# Sequence changes in a minibinder against a DNA primase/nucleoside triphosphatase domain protein

The target is a DNA primase/nucleoside triphosphatase C-terminal domain-containing protein.

Target sequence: MSASHFQQFLTEATASDPSGDSPLGPDCLYGLYVSWAELHGLTPKPDQAFRAGMLRCGVDIRNSRLRMKGPAAADYILSSYPAVA

Starting binder sequence: MSEEEEFLEDAIEQMKLVAERGVKKYPEITEERARQAVRQGEELLDFMVENNIPPSKFQMYAMRFVVGYLFKGPSINLDAFMKSVLEEVNQ

A model of the two together, with the target as the first chain:
Amino acid sequence: MSASHFQQFLTEATASDPSGDSPLGPDCLYGLYVSWAELHGLTPKPDQAFRAGMLRCGVDIRNSRLRMKGPAAADYILSSYPAVA
Amino acid sequence: MSEEEEFLEDAIEQMKLVAERGVKKYPEITEERARQAVRQGEELLDFMVENNIPPSKFQMYAMRFVVGYLFKGPSINLDAFMKSVLEEVNQ
Repeated sequence: MSASHFQQFLTEATASDPSGDSPLGPDCLYGLYVSWAELHGLTPKPDQAFRAGMLRCGVDIRNSRLRMKGPAAADYILSSYPAVA
Repeated sequence: MSEEEEFLEDAIEQMKLVAERGVKKYPEITEERARQAVRQGEELLDFMVENNIPPSKFQMYAMRFVVGYLFKGPSINLDAFMKSVLEEVNQ
């Protein structure tokens, strides 16, 4: 179900960052989710569905206290680099 | 295991994942460049431990360095990056 889908994303691609030193903004969090979904061969949900899913998982996307991790983070970080060069 | 050690292990793991993915996805990223990125990234991590950089920042700085090295190679200077980390943290 959708909660299991988004909870799996959070478990696999994020870790707690209670210090807030490296906060994930809403756009970064969605970009990370898109990378995660694609790595699993899934079609990512639209941004509005993702935001609703995060709320249901108890995640405040504007102050998530999360850092990225894992293969999805690796893919997202690499795909984001050329955009600034 | 201490909080510092946990952050260090996470950063090392993430550096290796990024380098591995980079080689697979981008033809310009060679195996040799990926090995150098990780080796120098580990040296950066040692520097940050020795200089009391907050462990919660290890992954951010490590990824900034490693990704830059993967795409630009040896033109990314480790010593200059280390100095910029100290300047940023101390402002």

All structures and effects on binding here come from a model's assessment of the interface, and none is measured.

## F7Y/L17D/F71Y

With the starting binder as the parent sequence, what do two tyrosines and an aspartate do?

Result: Computed binding goes down with F7Y/L17D/F71Y. Binder Y7 gains a hydrogen bond to target D17, while Y71 trades packing against target L78 for a hydrogen bond to its backbone. The binder's new aspartate only grazes target G70, where leucine had packed. This variant alone cannot separate the three effects.

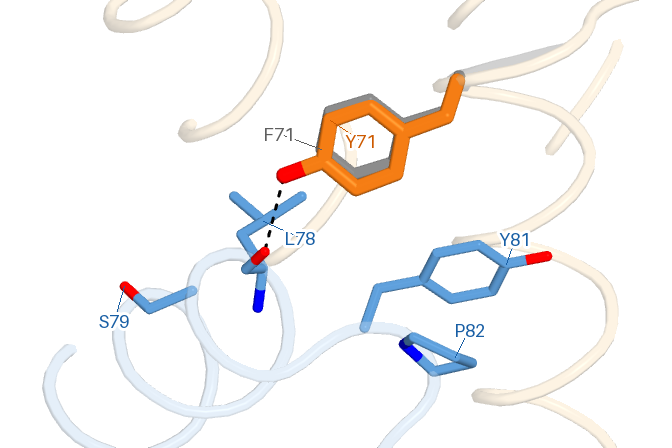
F71Y near target L78 and Y81, with the old side chain gray, the new one orange and target residues blue. These views use one predicted model apiece and draw its polar contacts as dashes; the discussion ignores those that don't recur across predictions.

## K72F

How does an aromatic ring fare in place of a lysine on binder helix 3?

Result: K72F is a predicted loss. The lysine hardly reaches target Y81, whereas phenylalanine rests against Y81 and A85. Over on helix 1, however, binder R21 leaves target L78 and binder K25 loses its salt bridge to target D75. More local packing need not improve the interface as a whole.

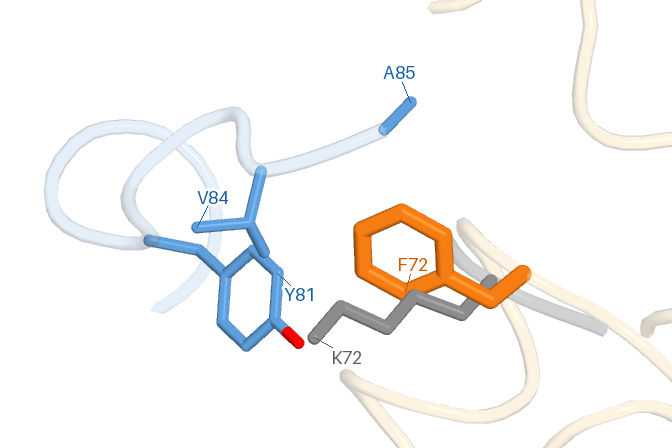
K72F beside target Y81, V84 and A85.

## Q14I/Y26F/L70W

What follows from removing two polar groups and adding a tryptophan?

Result: Q14I/Y26F/L70W leaves computed binding about level and is not kept. Binder I14 gives up glutamine's hydrogen bond to the target G70 backbone and packs against target M68, A73 and I77. Binder F26 and W70 both lie against target L78. Contacts elsewhere come and go, so gains and losses may be cancelling.

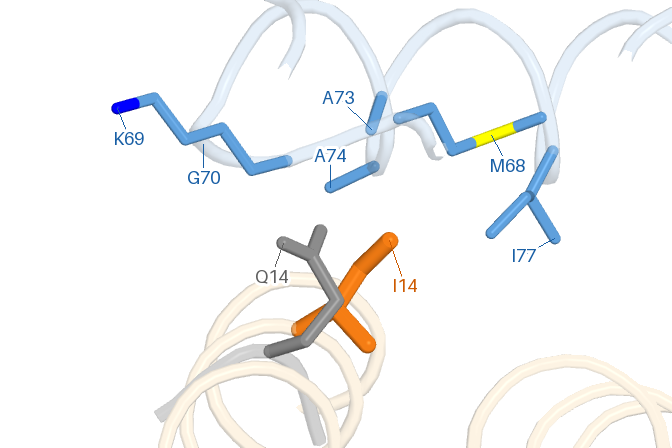
Q14I among target M68, G70, A73 and I77.

## K57N/L70R/K72I

What if two binder lysines are replaced and an arginine is added?

Result: K57N/L70R/K72I is inferior by the score. Binder N57 loses the lysine's packing against target D21, and R70 finds no lasting partner. Binder I72 reaches target V84, but that new hydrophobic contact apparently does not offset the costs of the combination.

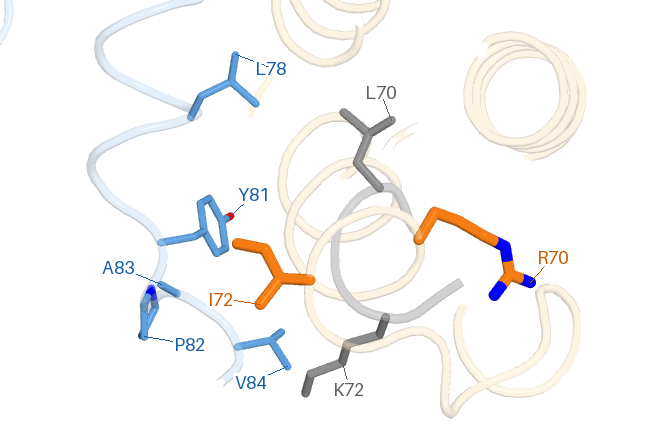
K72I and L70R with target L78, Y81 and V84.

## L17D

What does aspartate at binder position 17 do alone?

Result: L17D lowers computed binding. Leucine's packing against target G70 dwindles to a glancing contact, and nearby binder Q14 loses its hydrogen bond to that glycine's backbone. Target G70, P71 and A74 offer no positive charge, so a short, acidic side chain probably suits them poorly. This change may account for part of the first variant's loss.

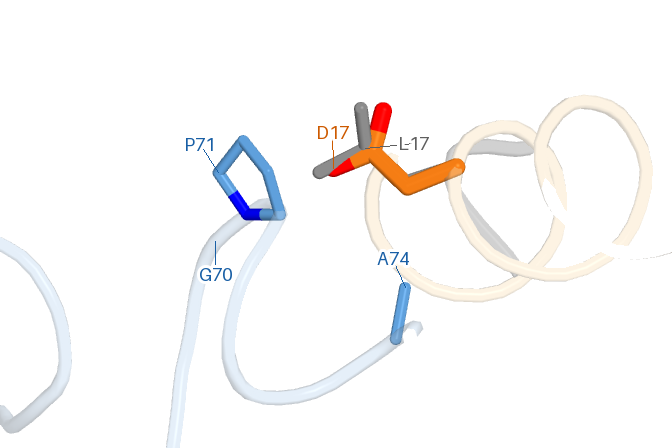
L17D facing target G70, P71 and A74.

## F71L

How does leucine compare with the ring at binder position 71?

Result: F71L brings a predicted loss. Phenylalanine spans target L78 and Y81, while leucine holds only Y81. Although new contacts appear elsewhere, the broader ring seems better able to cover this hydrophobic patch.

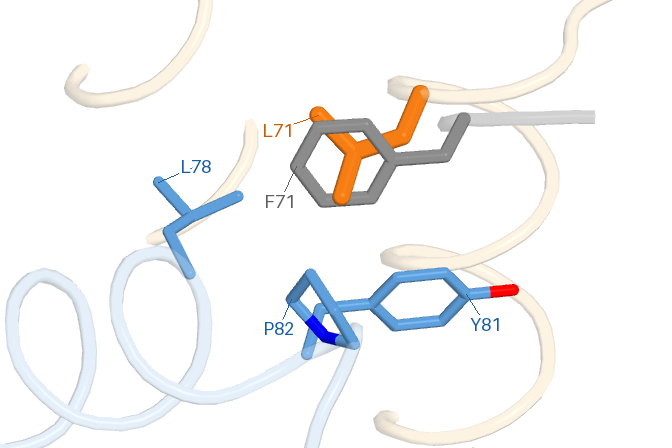
F71L next to target L78, Y81 and P82.

## V67W

What happens when a small binder valine becomes tryptophan?

Result: V67W is about even with the parent sequence by the score, and valine stays. Tryptophan keeps the contact with target Y81, packs against target I77 and hydrogen-bonds to its backbone. The site appears to have room for bulk without rewarding it.

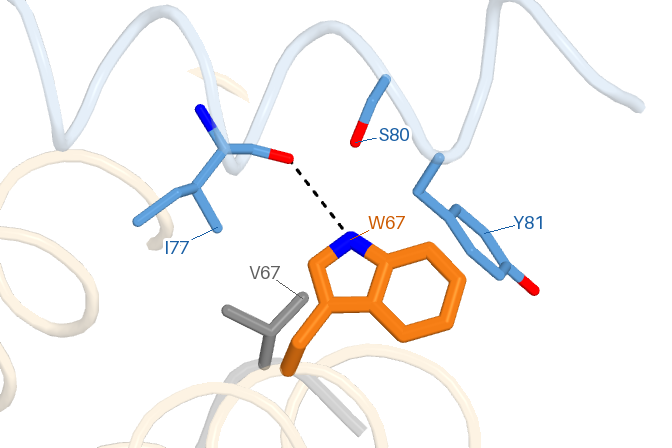
V67W with target I77, S80 and Y81.

## Q14N/K25H/K57L

What comes of shortening a glutamine while replacing two interface lysines?

Result: Computed binding falls sharply with Q14N/K25H/K57L. In the parent sequence, binder Q14 hydrogen-bonds to the target G70 backbone, K25 pairs with target D75, and K57 lies against target D21. The model cannot place the variant reliably on the target, so there are no new contacts to interpret and no single change to blame.

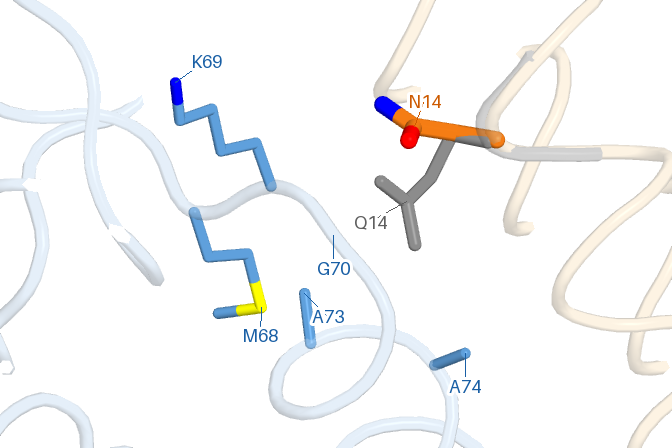
Q14N near target M68, K69 and G70.

## F7L/K25S/K72Q

How does the binder respond to leucine at position 7 and neutral, polar replacements for two lysines?

Result: F7L/K25S/K72Q is a predicted gain and becomes the parent sequence. Binder Q72 hydrogen-bonds to target Y81, which lysine only brushed. Binder L7, like phenylalanine, skims target R67, and S25 gives up the salt bridge to target D75. The new hydrogen bond is a plausible source of the gain, though the variant does not isolate it.

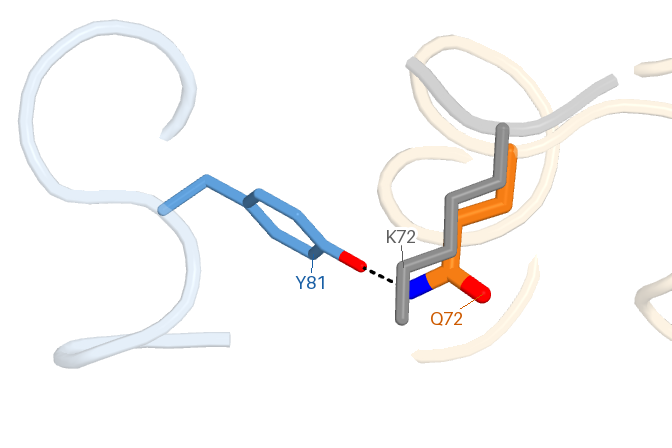
K72Q beside target Y81.

## S56T/M63I/L70F

What do two beta-branched residues and a ring do to binder helix 3?

Result: S56T/M63I/L70F is far inferior by the score. Beforehand, binder S56 hydrogen-bonds to target D21 and M63 packs against target I77; afterwards, no dependable arrangement of the complex emerges. Branching close to the backbone can strain a helix or crowd its neighbours, but that is only one possible explanation.

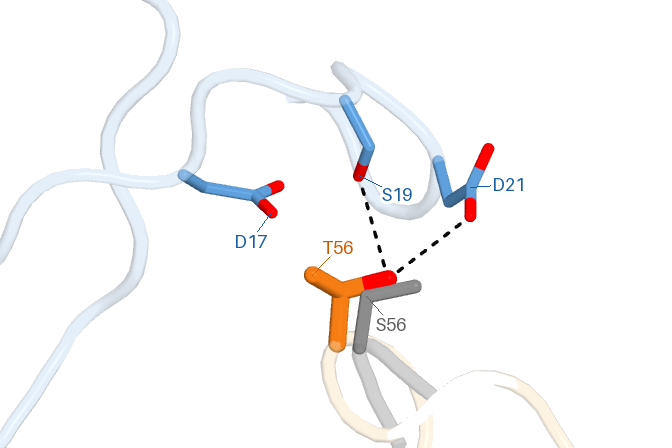
S56T near target D17, S19 and D21.

## Y26F

Does the hydroxyl of this binder loop tyrosine matter?

Result: Y26F sends computed binding down. Both rings pack against target L78, so the contacts do not explain the preference for tyrosine. Even a conservative change can carry a cost.

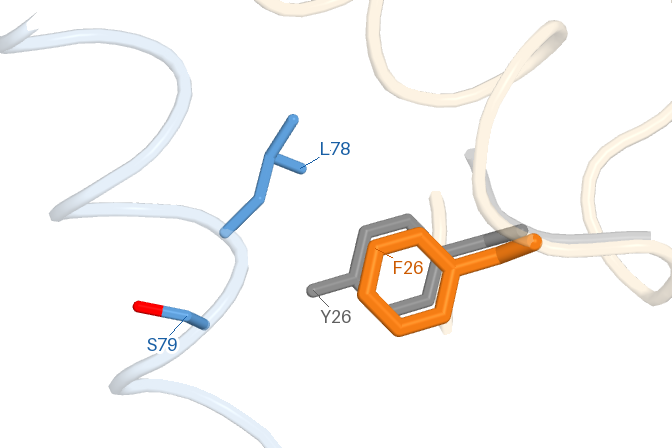
Y26F alongside target L78 and S79.

## L7P/D10Q/L17F

How does binder helix 1 take a proline, a neutralized acid and a larger hydrophobic residue?

Result: L7P/D10Q/L17F produces a large predicted loss. The salt bridge from binder D10 to target R67 gives way to a hydrogen bond and packing from Q10. Binder P7 has no stable target contact and, lacking a backbone NH, may disturb the helix. Either could outweigh the packing that F17 adds against target P71.

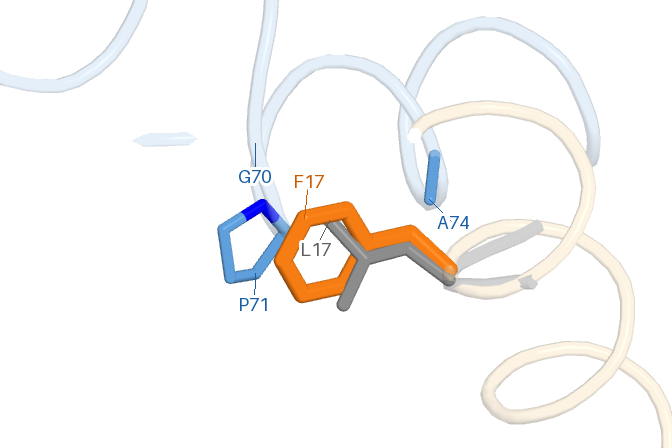
L17F facing target G70, P71 and A74.

## L7F/V18L/S25K

What if binder positions 7 and 25 return to their starting residues while position 18 grows?

Result: Computed binding goes up, making L7F/V18L/S25K the parent sequence. Binder L18 keeps valine's contacts with target A74 and L78 and also reaches I77. Binder K25 restores the salt bridge to target D75, while F7 still only skims target R67.

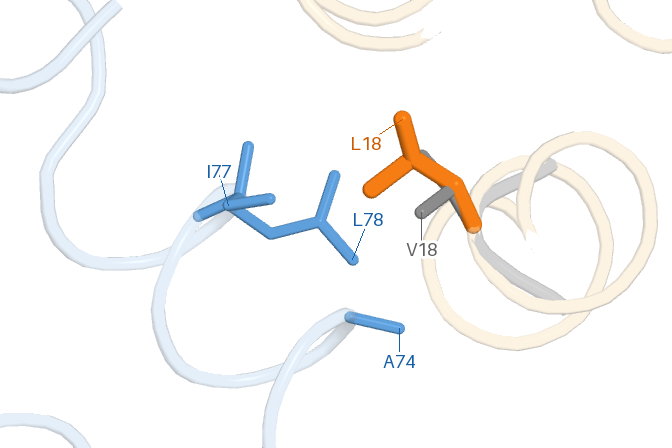
V18L against target A74, I77 and L78.

## L18V

What happens when only binder position 18 is changed back?

Result: L18V is inferior by the score, so leucine stays. Valine no longer reaches target I77, and binder Q14 loses its packing against target G70. This reversal isolates a benefit of leucine, probably because its extra carbon extends farther across the hydrophobic face of the target helix.

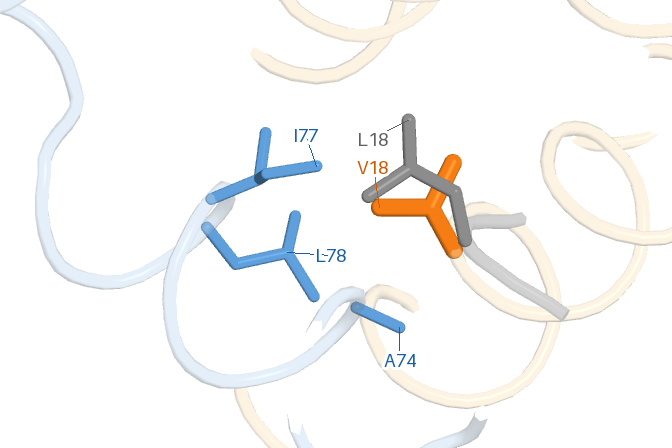
L18V against target A74, I77 and L78.

## L17M/F71L/Q72D

How do methionine on helix 1 and a leucine–aspartate pair on helix 3 work together?

Result: L17M/F71L/Q72D gives a predicted loss. Binder M17 adds packing against target P71, and D72 keeps a hydrogen bond to target Y81. However, L71 again misses target L78, and binder K25 parts from target D75. Since F71L is unfavorable alone, it is a likely contributor, and the other two changes remain unresolved.

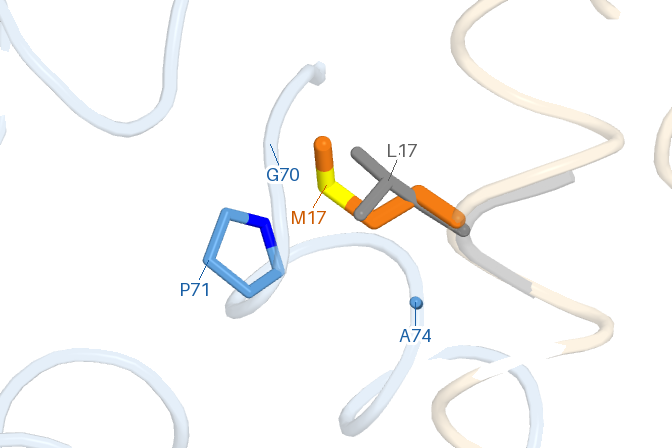
L17M near target G70, P71 and A74.

## Q14L

How does a hydrophobic side chain compare with the hydrogen-bonding glutamine at binder position 14?

Result: Q14L is superior by the score and joins the parent sequence. Glutamine lies against target K69 and G70 and hydrogen-bonds to the G70 backbone; leucine instead settles against target A73, A74 and I77. Binder L17 and R21 also pick up target P71. Covering this nonpolar patch seems worth more than the lost hydrogen bond. Isoleucine reached a similar patch in Q14I/Y26F/L70W, where the accompanying changes may have masked a benefit.

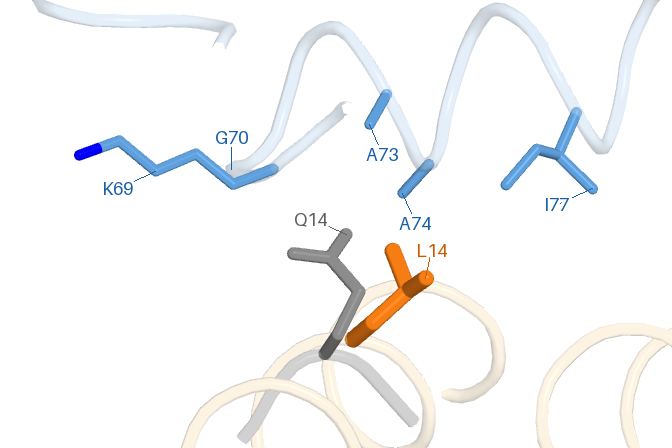
Q14L among target G70, A73, A74 and I77.

## F71P

What does proline do in place of the phenylalanine on binder helix 3?

Result: With F71P, computed binding drops. Packing against target L78 and Y81 disappears, leaving only a faint contact with target V84. Binder M63 and V67 also lose contacts, which suggests that proline unsettles the helix as well as removing the aromatic surface.

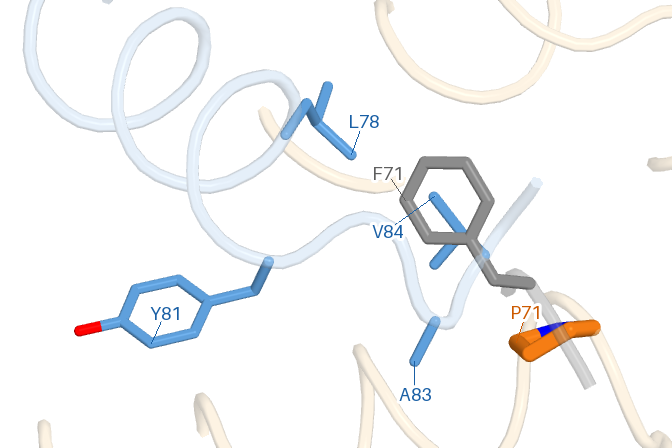
F71P with target L78, Y81 and V84.

## G68A

Does adding a methyl group to a helical binder glycine make a difference?

Result: G68A brings no clear predicted gain or loss and is not carried forward. Alanine packs against target Y81, which glycine scarcely meets. Alanine also generally favors helices, but neither feature yields an evident advantage here.

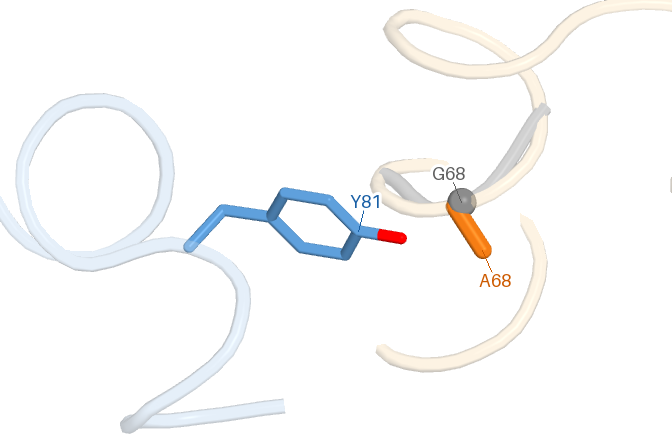
G68A beside target Y81.

## L70F

What does phenylalanine at binder position 70 do on its own?

Result: L70F is a predicted loss. The ring packs against target L78, which leucine only grazes, but binder K25, M63 and R64 lose their respective contacts with target D75, V84 and A85. Accommodating the ring may shift how the binder sits.

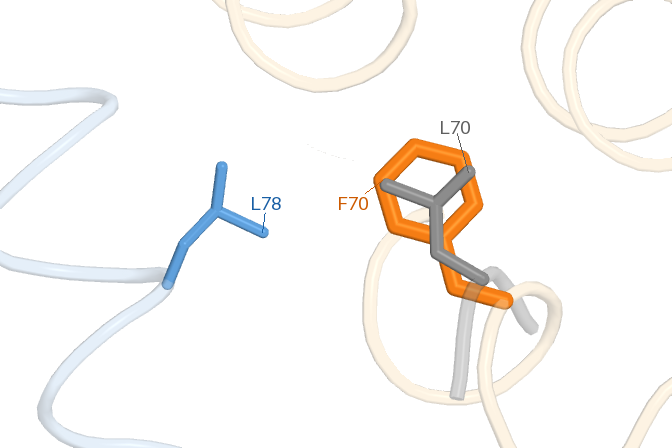
L70F next to target L78.

## Q14L/V18L/K72Q

The best design overall differs from the start by Q14L/V18L/K72Q. It is far superior to the start by the score, and its interface is predicted with confidence.

Final binder sequence: MSEEEEFLEDAIELMKLLAERGVKKYPEITEERARQAVRQGEELLDFMVENNIPPSKFQMYAMRFVVGYLFQGPSINLDAFMKSVLEEVNQ

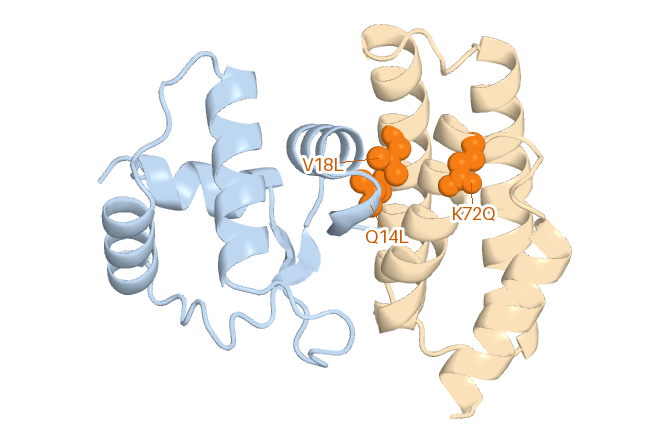
The whole final complex, with the target pale blue, the binder pale orange and the Q14L/V18L/K72Q side chains as orange spheres.

## What this target wants from a binder

The predictions favor hydrophobic coverage of the target surface from G70 to Y81. On binder helix 1, leucines at 14 and 18 together cover target A73, A74, I77 and L78, and each is supported by a single-change comparison. Binder L17 covers target G70 and P71. From helix 3, M63 and V67 meet target I77, and F71 spans target L78 and Y81. In the binder loop, tyrosine is preferred to phenylalanine at 26.

Polar contacts surround this core. Acidic binder E6 and D10 pair with target R67, and basic R21 and K25 pair with target D75, although one improved variant does without K25. Binder S56, Q59 and Q72 hydrogen-bond to target D21, the M68 backbone and Y81, respectively. Their individual worth is less certain.

The predictions disfavor aspartate at binder position 17, leucine or proline at 71, and phenylalanine at 70 or 72. Extra bulk at 67 or 68 adds contact without a clear gain. The largest predicted losses come from combinations that alter several interface positions at once, each including a residue that makes a hydrogen bond or salt bridge to the target.